Nanobody variants against a UmuDC operon protein-like protein

The target was a UmuDC operon protein-like protein from Alphaproteobacteria: MTPALALSLKPDIPIPIGDIPADLRLRIVGAAGAGFPSPSQDWKEDCIDLVELLRLDRAASFVFRISGSSMLDAGLFDNDVVVVDRDGKPANGRIVIAIVDGGFVVRQLVVRQGVPYLEARNAGMVYEPTIADAGMGVEIWGVVRACVRNLQG

The starting nanobody was: EVQLVESGGRLVRTGGSLRLSCAASGDISSIIFIGWFRQAPGKEREVVAEIPGKGKAAWHADFVKGRFTISRDNAKNTVYLQMNSLKPEDTAVYYCAAFLLIGPRQVKRHWGQGTQVTVSS

Structure prediction before any mutation:
Amino acid sequence: MTPALALSLKPDIPIPIGDIPADLRLRIVGAAGAGFPSPSQDWKEDCIDLVELLRLDRAASFVFRISGSSMLDAGLFDNDVVVVDRDGKPANGRIVIAIVDGGFVVRQLVVRQGVPYLEARNAGMVYEPTIADAGMGVEIWGVVRACVRNLQG
Amino acid sequence: EVQLVESGGRLVRTGGSLRLSCAASGDISSIIFIGWFRQAPGKEREVVAEIPGKGKAAWHADFVKGRFTISRDNAKNTVYLQMNSLKPEDTAVYYCAAFLLIGPRQVKRHWGQGTQVTVSS
Repeated sequence: MTPALALSLKPDIPIPIGDIPADLRLRIVGAAGAGFPSPSQDWKEDCIDLVELLRLDRAASFVFRISGSSMLDAGLFDNDVVVVDRDGKPANGRIVIAIVDGGFVVRQLVVRQGVPYLEARNAGMVYEPTIADAGMGVEIWGVVRACVRNLQG
Repeated sequence: EVQLVESGGRLVRTGGSLRLSCAASGDISSIIFIGWFRQAPGKEREVVAEIPGKGKAAWHADFVKGRFTISRDNAKNTVYLQMNSLKPEDTAVYYCAAFLLIGPRQVKRHWGQGTQVTVSS
């Protein structure tokens, strides 16, 4: 995703991924057969399935542009685009997209003594944990599977 | 403001089929997701299926996959839930619900009135 395209995404809103080819393959450079490939062998053996790598399944996959720094210490930066699996099972330690106080947020799910907390990861800021309690309007919406960051230069 | 009006809930036999409709009106451009929730007696509301306000990426909860299908008719601003192979445990009030974008980063869940589905054995 280019920086201009990423900035056109509304931040903090899950956006459905459009139709993706059944097999989107990338040539692996420098690992195997980096010279002149034979037509049949290199196409079959030196490819990576980008759909599989990034978990871009049609039924379950959304993109979400992060705003702010609440998950900085988990390696998620302002303007990163994450891939969200709506079918992902939330479990202790997973990074999730949740609905809190009328908005979508990115948090880490941490289960302490059987209680599921949604925690930020930014040592430079104080965030109070939120208990994931659907009765209180706090819902886990999906599991973050991948992060895409387009680097300048 | 948005209004959501559900229809189509009724009594059906086990194994039967039913289609629910949710007509959306008002400021429909604010809808980012729309779909169906259900609430059985004594249980919490649970999401059944959702579809984006734009696009075709329908999502269905595991307990209805293969039996229920959400779809949308953009010309009528209507969302459908086709329910096949119905079971008694599908008995619930079914609510149409929309996530609305009401500010730059503010969302609100808006609910319809609900329609009763009863599946007899």

The site on the target took in the stretch from Lys10 to Asp19, strand residues including Phe62, Ile99, Phe104 and Trp141, and loops carrying Ala59, Ala60, Arg86, Asp87 and Gly102. Every structure and binding outcome here was computed rather than measured. Mutations were all in the nanobody, and numbering runs sequentially along each chain, without an antibody scheme.

The way I see it, the first design, Ala57Thr with Pro104Glu, was a predicted gain for binding. The starting nanobody could not be placed reliably on the target, but this one could. In CDR2, Thr57 rested against the target's Pro16 and hydrogen-bonded to its Asp19, a fitting job for a side chain with both a methyl and a hydroxyl. Glu104, in CDR3, only grazed the target's Lys10. Neither mutation was tested alone, and both were carried forward as the current lead.

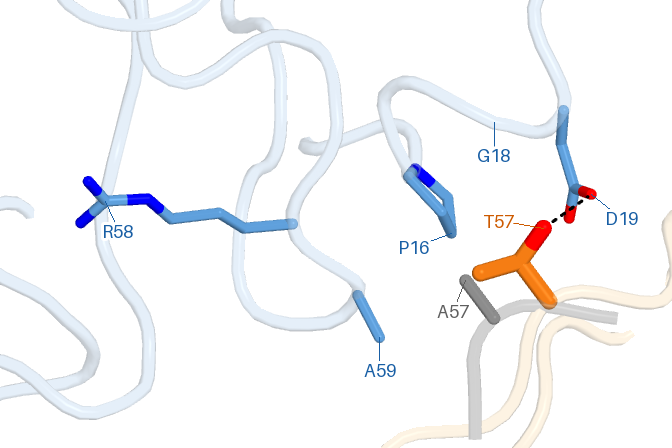
Ala57Thr is shown with the old side chain in gray, the new one in orange and target residues, including Pro16 and Asp19, in blue. Only one of the repeated predictions is pictured each time, with dashes for its possible hydrogen bonds; the discussion ignores those that don't recur across predictions.

The Pro52Ile and Val107Thr variant was predicted to bind the target worse, and it had no dependable binding mode. In the lead, Pro52 of CDR2 lay against the target's Pro16, while Val107 of CDR3 touched the target's Gly102 and shared a backbone hydrogen bond with it. Either extra bulk at 52 or extra polarity at 107 may have disturbed these close fits.

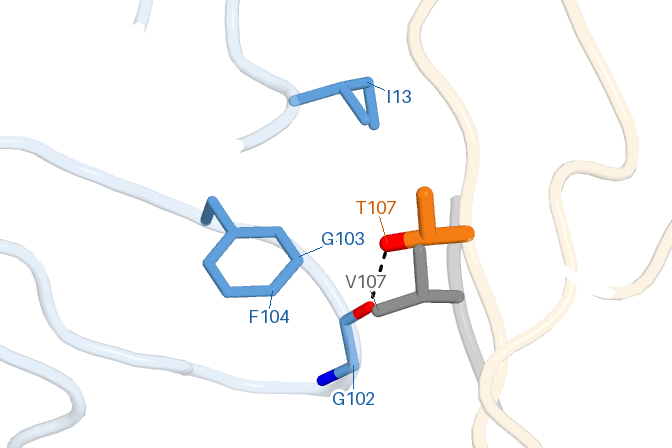
Val107Thr is shown with the target's Ile13, Gly102, Gly103 and Phe104.

Next came Glu50Tyr with Arg105Lys, and the computed verdict was a large loss. Glu50 in CDR2 had formed a salt bridge with the target's Arg86, and Arg105 in CDR3 had engaged the target's Asp12 and Ser67. The variant found no convincing placement. Tyrosine lacks the negative charge and lysine has a shorter reach than arginine, so this design alone could not assign the blame.

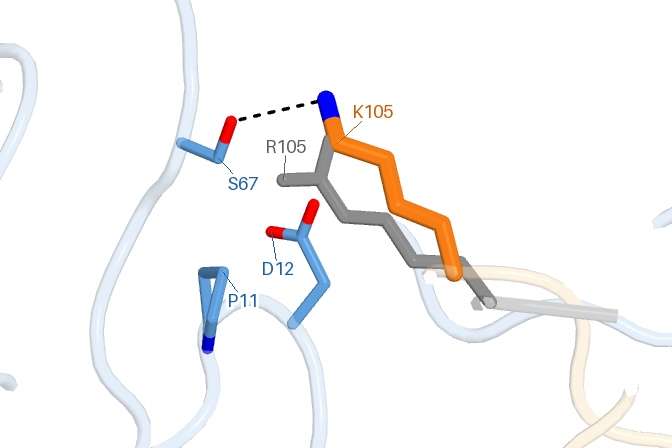
Arg105Lys is shown with the target's Pro11, Asp12 and Ser67.

All told, the Gln106Glu and Lys108Gln variant was expected to bind far more weakly, and its position on the target became uncertain. Gln106 had hydrogen-bonded to the backbone of the target's Asp101 and leaned on its Gly102, whereas Lys108 had no consistent partner. Glutamate cannot donate a hydrogen bond as glutamine does, and both mutations made CDR3 more negative, either of which might have mattered.

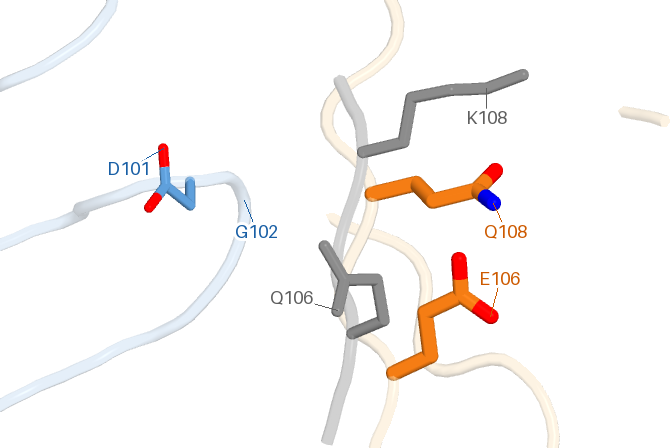
Gln106Glu and Lys108Gln are shown with the target's Asp101 and Gly102.

Relative to the current lead, Trp59Tyr was predicted to be neutral for binding. This CDR2 tryptophan lay against the target's Ala60 and Arg86 and hydrogen-bonded to its Asp87. Tyrosine kept those contacts and also reached the target's Phe62, suggesting that either aromatic hydrogen-bond donor would serve. The lead kept Trp59.

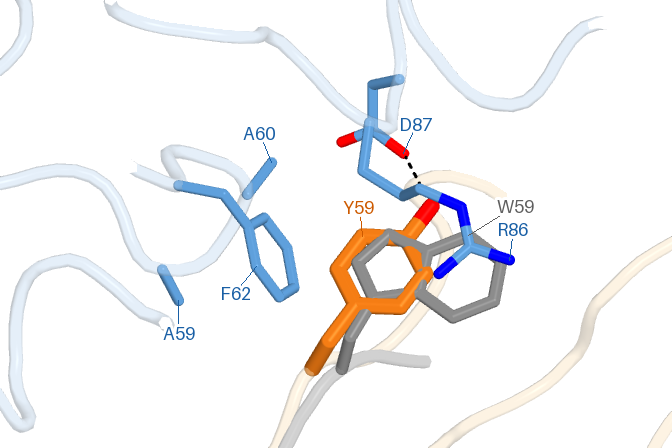
Trp59Tyr is shown with the target's Ala60, Phe62, Arg86 and Asp87.

As I read it, Phe33Arg with Phe99Leu was a heavy loss for modelled binding. Phe33 in CDR1 had nestled among the target's Pro14, Phe62 and Trp141, and Phe99 in CDR3 had met its Ile99 and Phe104. No reliable complex emerged afterwards. Burying a charge among nonpolar rings was a plausible cost, though both hydrophobic contacts had changed at once.

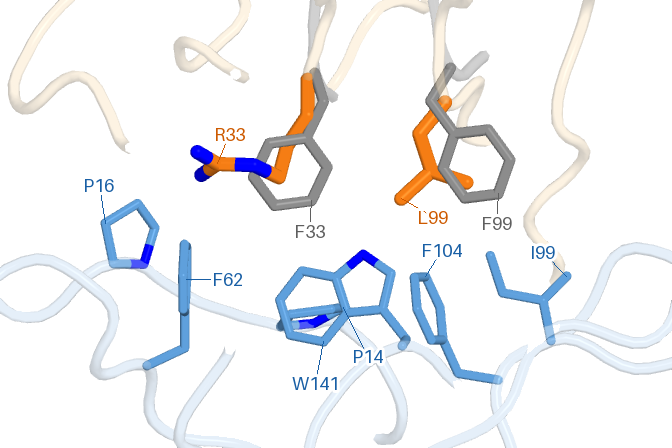
Phe33Arg and Phe99Leu are shown with the target's Pro14, Phe62, Ile99, Phe104 and Trp141.

The Phe33Tyr and Arg105Lys variant was predicted to bind about as well as the lead, and was not kept. Tyr33 sat against the target's Pro16 and Phe62 and hydrogen-bonded to its Pro14 backbone. Lys105 preserved the bonds to the target's Asp12 and Ser67, and the nanobody's Glu104 gained a salt bridge to the target's Lys10. With lysine tolerated here, Glu50Tyr became the likelier cause of the earlier loss.

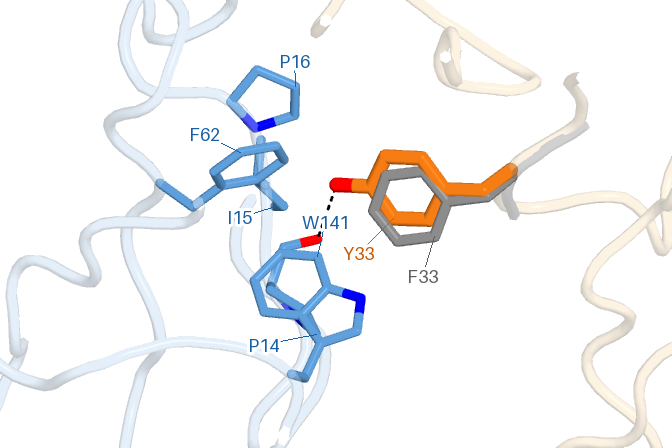
Phe33Tyr is shown with the target's Pro14, Pro16, Phe62 and Trp141.

For Ala58Tyr with Arg105Tyr, the computed verdict was a large loss, with no trustworthy placement. Ala58 in CDR2 had only brushed the target's Ala59, and there may have been little room for a ring. Tyrosine at 105 also gave up the positive charge that had paired with the target's Asp12.

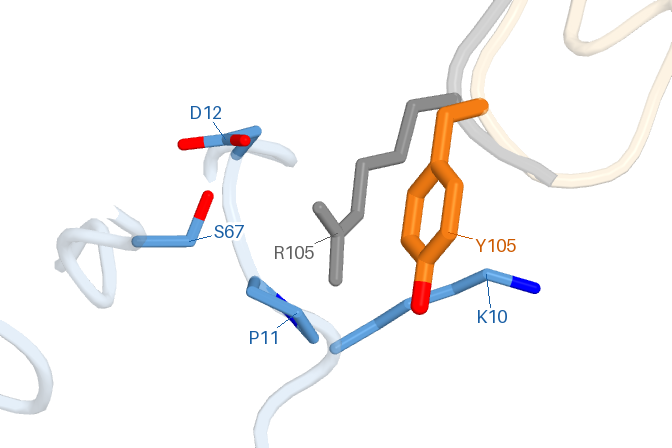
Arg105Tyr is shown with the target's Lys10, Pro11, Asp12 and Ser67.

Taken together, Lys54Asn and Gly55Arg gave much weaker predicted binding. Both CDR2 residues had merely skimmed the target's Asp19, so the contacts did not explain why the complex became ill-defined. Perhaps the loop needed the backbone freedom of glycine.

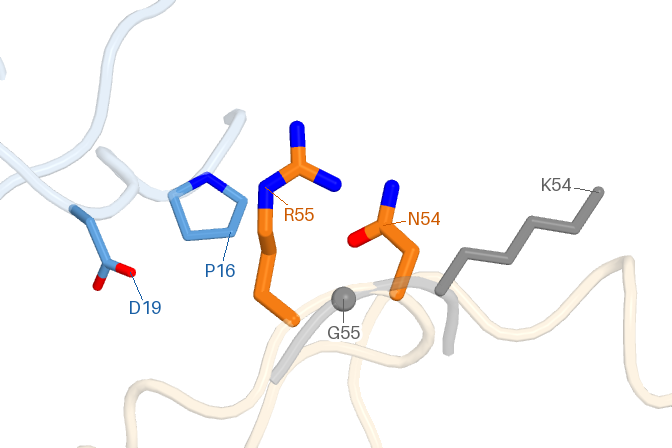
Lys54Asn and Gly55Arg are shown with the target's Pro16 and Asp19.

Phe99Leu alone was predicted to be strongly beneficial relative to the current lead. Leucine met the same target residues as phenylalanine, Ile99 and Phe104. Elsewhere, the nanobody's Leu101 left the target's Lys10, and its Arg109 came near the like-charged target Arg86. These contacts did not account for the gain, although a smaller side chain may simply have fitted more easily. Leu99 joined the lead, and the result pointed to Phe33Arg as the trouble in the earlier pairing.

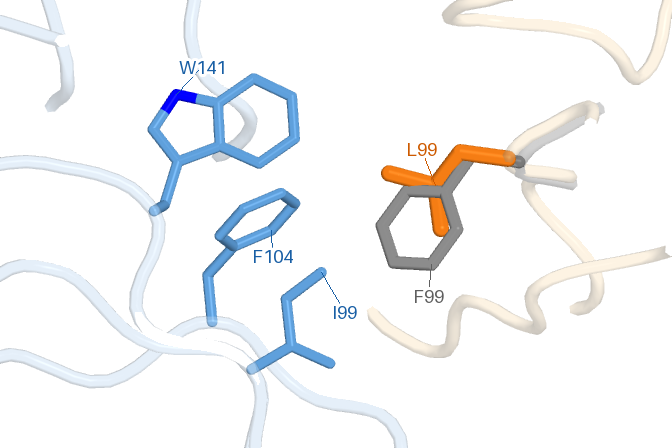
Phe99Leu is shown with the target's Ile99, Phe104 and Trp141.

To my eye, Trp59Asp was a severe loss for predicted binding, leaving no credible binding mode. It removed the ring that had covered the target's Ala60 and Arg86, and replaced the hydrogen-bond donor to its Asp87 with a negative charge. Lost packing and repulsion would explain why aspartate fared so much worse than tyrosine.

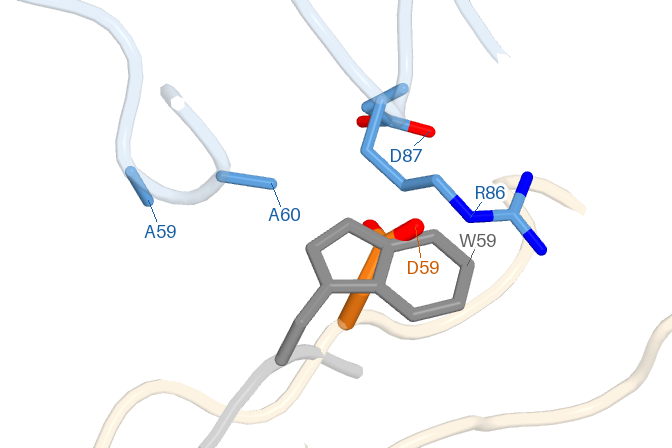
Trp59Asp is shown with the target's Ala59, Ala60, Arg86 and Asp87.

The Ile32Gln variant was computed to bind about as well as the lead. Ile32 in CDR1 had rested on the target's Ile13, which glutamine hardly reached, and the nanobody's Phe33 also lost touch with the target's Pro14. These contacts apparently counted for little. Ile32 stayed.

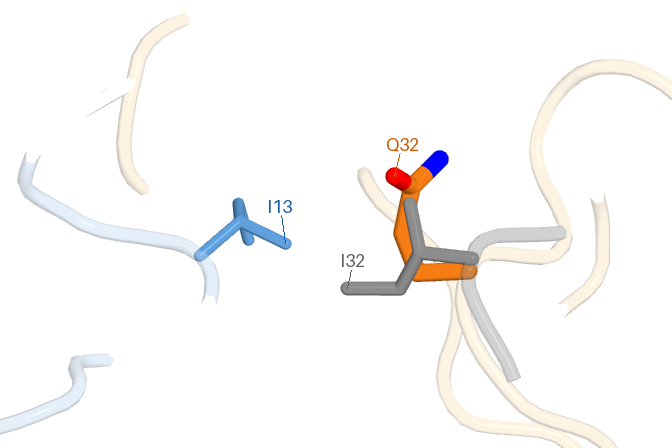
Ile32Gln is shown with the target's Ile13.

On Phe33Val, the predicted verdict was neutral. Valine gave up the ring's contacts with the target's Pro14 and Phe62 and only just reached its Trp141. CDR2 may have compensated, since Pro52 now met the target's Phe62, and Thr57 traded several contacts for new ones with the target's Ile17 and Ala60. The lead was unchanged.

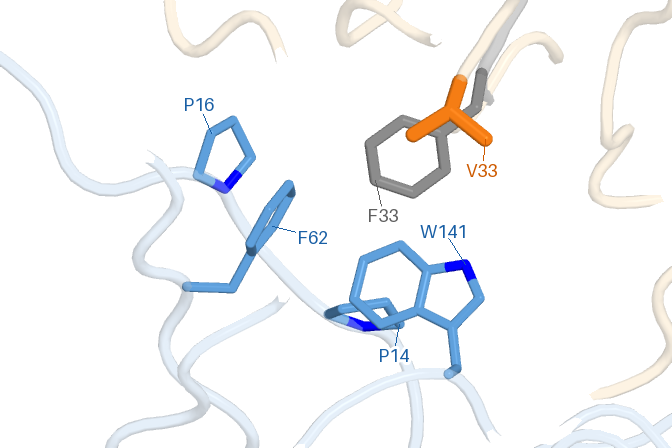
Phe33Val is shown with the target's Pro14, Pro16, Phe62 and Trp141.

All told, the Phe33Leu and Ala58Met variant was modelled as binding far more weakly. Leu33 kept the target's Phe62 and Trp141 but lost its Pro14, while Met58, like alanine, scarcely touched its Ala59. The nanobody's Thr57 also lost a backbone hydrogen bond to the target's Asp19. Since valine had been tolerated at 33, I suspect the bulk at 58, but neither mutation was isolated.

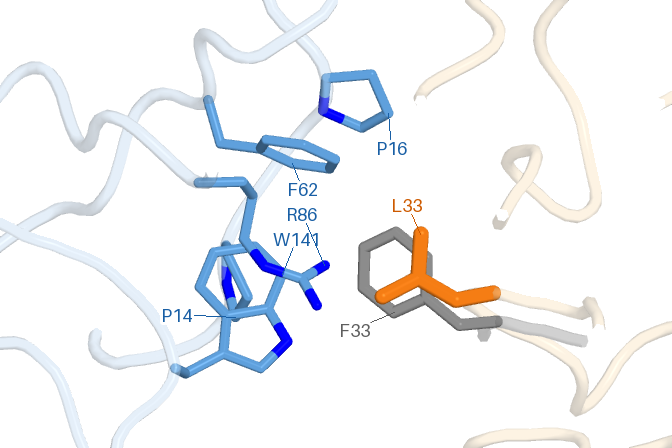
Phe33Leu is shown with the target's Pro14, Pro16, Phe62, Arg86 and Trp141.

Against the current lead, Thr57Arg with Ala58Thr was expected to be neutral. Thr57 had contacted the target's Pro16, Gly18, Asp19 and Ala59. Arginine instead lay along the target's Ile17 and hydrogen-bonded to the backbone of its Ile17, Leu56 and Arg58, apparently an even exchange. Position 58 still made only glancing contact, and neither mutation was kept.

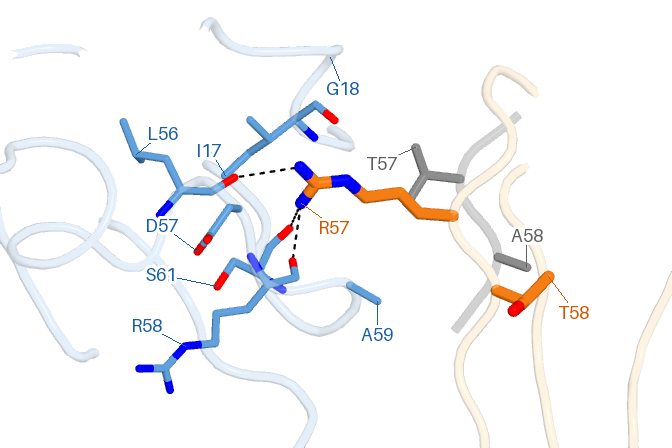
Thr57Arg and Ala58Thr are shown with the target's Ile17, Leu56, Arg58 and Ala59.

The way I see it, Phe33Tyr with Leu99Val was a gain for predicted binding. Tyr33 kept the ring's contacts with the target's Phe62 and Trp141, added its Pro16, and hydrogen-bonded to its Pro14 backbone. Val99 retained the target's Phe104 but no longer reached its Ile99. Further along CDR3, Leu101 and Glu104 engaged the target's Lys10 and Arg105 met its Pro11, while Val107 stopped packing against its Gly102. Tyr33 had earlier been part of a neutral pair and Val99 was never tried alone, so the credit belonged to the combination, and both were kept.

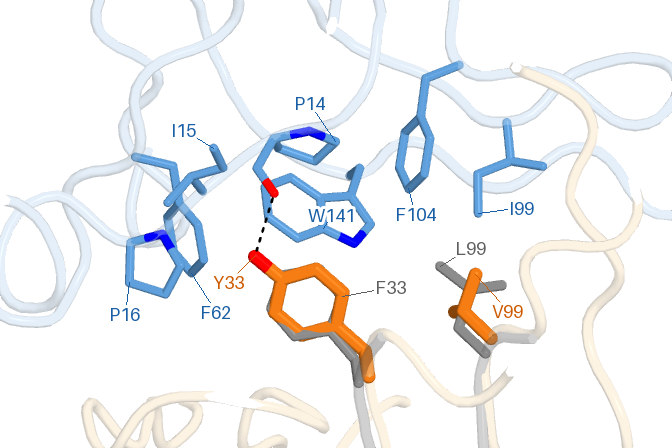
Phe33Tyr and Leu99Val are shown with the target's Pro14, Pro16, Phe62, Ile99, Phe104 and Trp141.

That design was the best overall, differing from the start by Phe33Tyr, Ala57Thr, Phe99Val and Pro104Glu. It was predicted to bind far better than the start, with moderate confidence in the interface. Its sequence was: EVQLVESGGRLVRTGGSLRLSCAASGDISSIIYIGWFRQAPGKEREVVAEIPGKGKTAWHADFVKGRFTISRDNAKNTVYLQMNSLKPEDTAVYYCAAVLLIGERQVKRHWGQGTQVTVSS

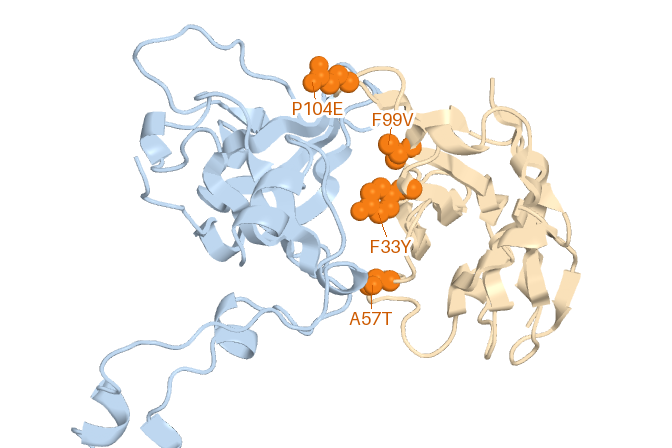
The whole final complex is shown with the target in pale blue, the nanobody in pale orange and the side chains that differ from the start as orange spheres.

The predictions favored a binder that covered this target's hydrophobic strands with well-sized side chains and matched the charges around them. At nanobody position 99 that meant an aliphatic residue, with leucine clearly preferred to phenylalanine, and valine doing well alongside Tyr33. Position 33 accepted phenylalanine, tyrosine or valine, with tyrosine adding a hydrogen bond to the target's backbone. Position 59 suited an aromatic donor for the target's Asp87, and position 57 a hydrogen-bonding residue such as threonine or arginine. The better designs also kept Glu50 opposite the target's Arg86, a positive charge at 105 opposite its Asp12, and the backbone of Val107 paired with its Gly102.

The predictions argued most directly against aspartate at nanobody position 59 and, by inference, arginine at 33. With less certainty, because the mutations came in pairs, they also discouraged bulky residues at 58, loss of the charges at 50 and 105, and changes to the loop segments from Pro52 to Gly55 and from Gln106 to Lys108.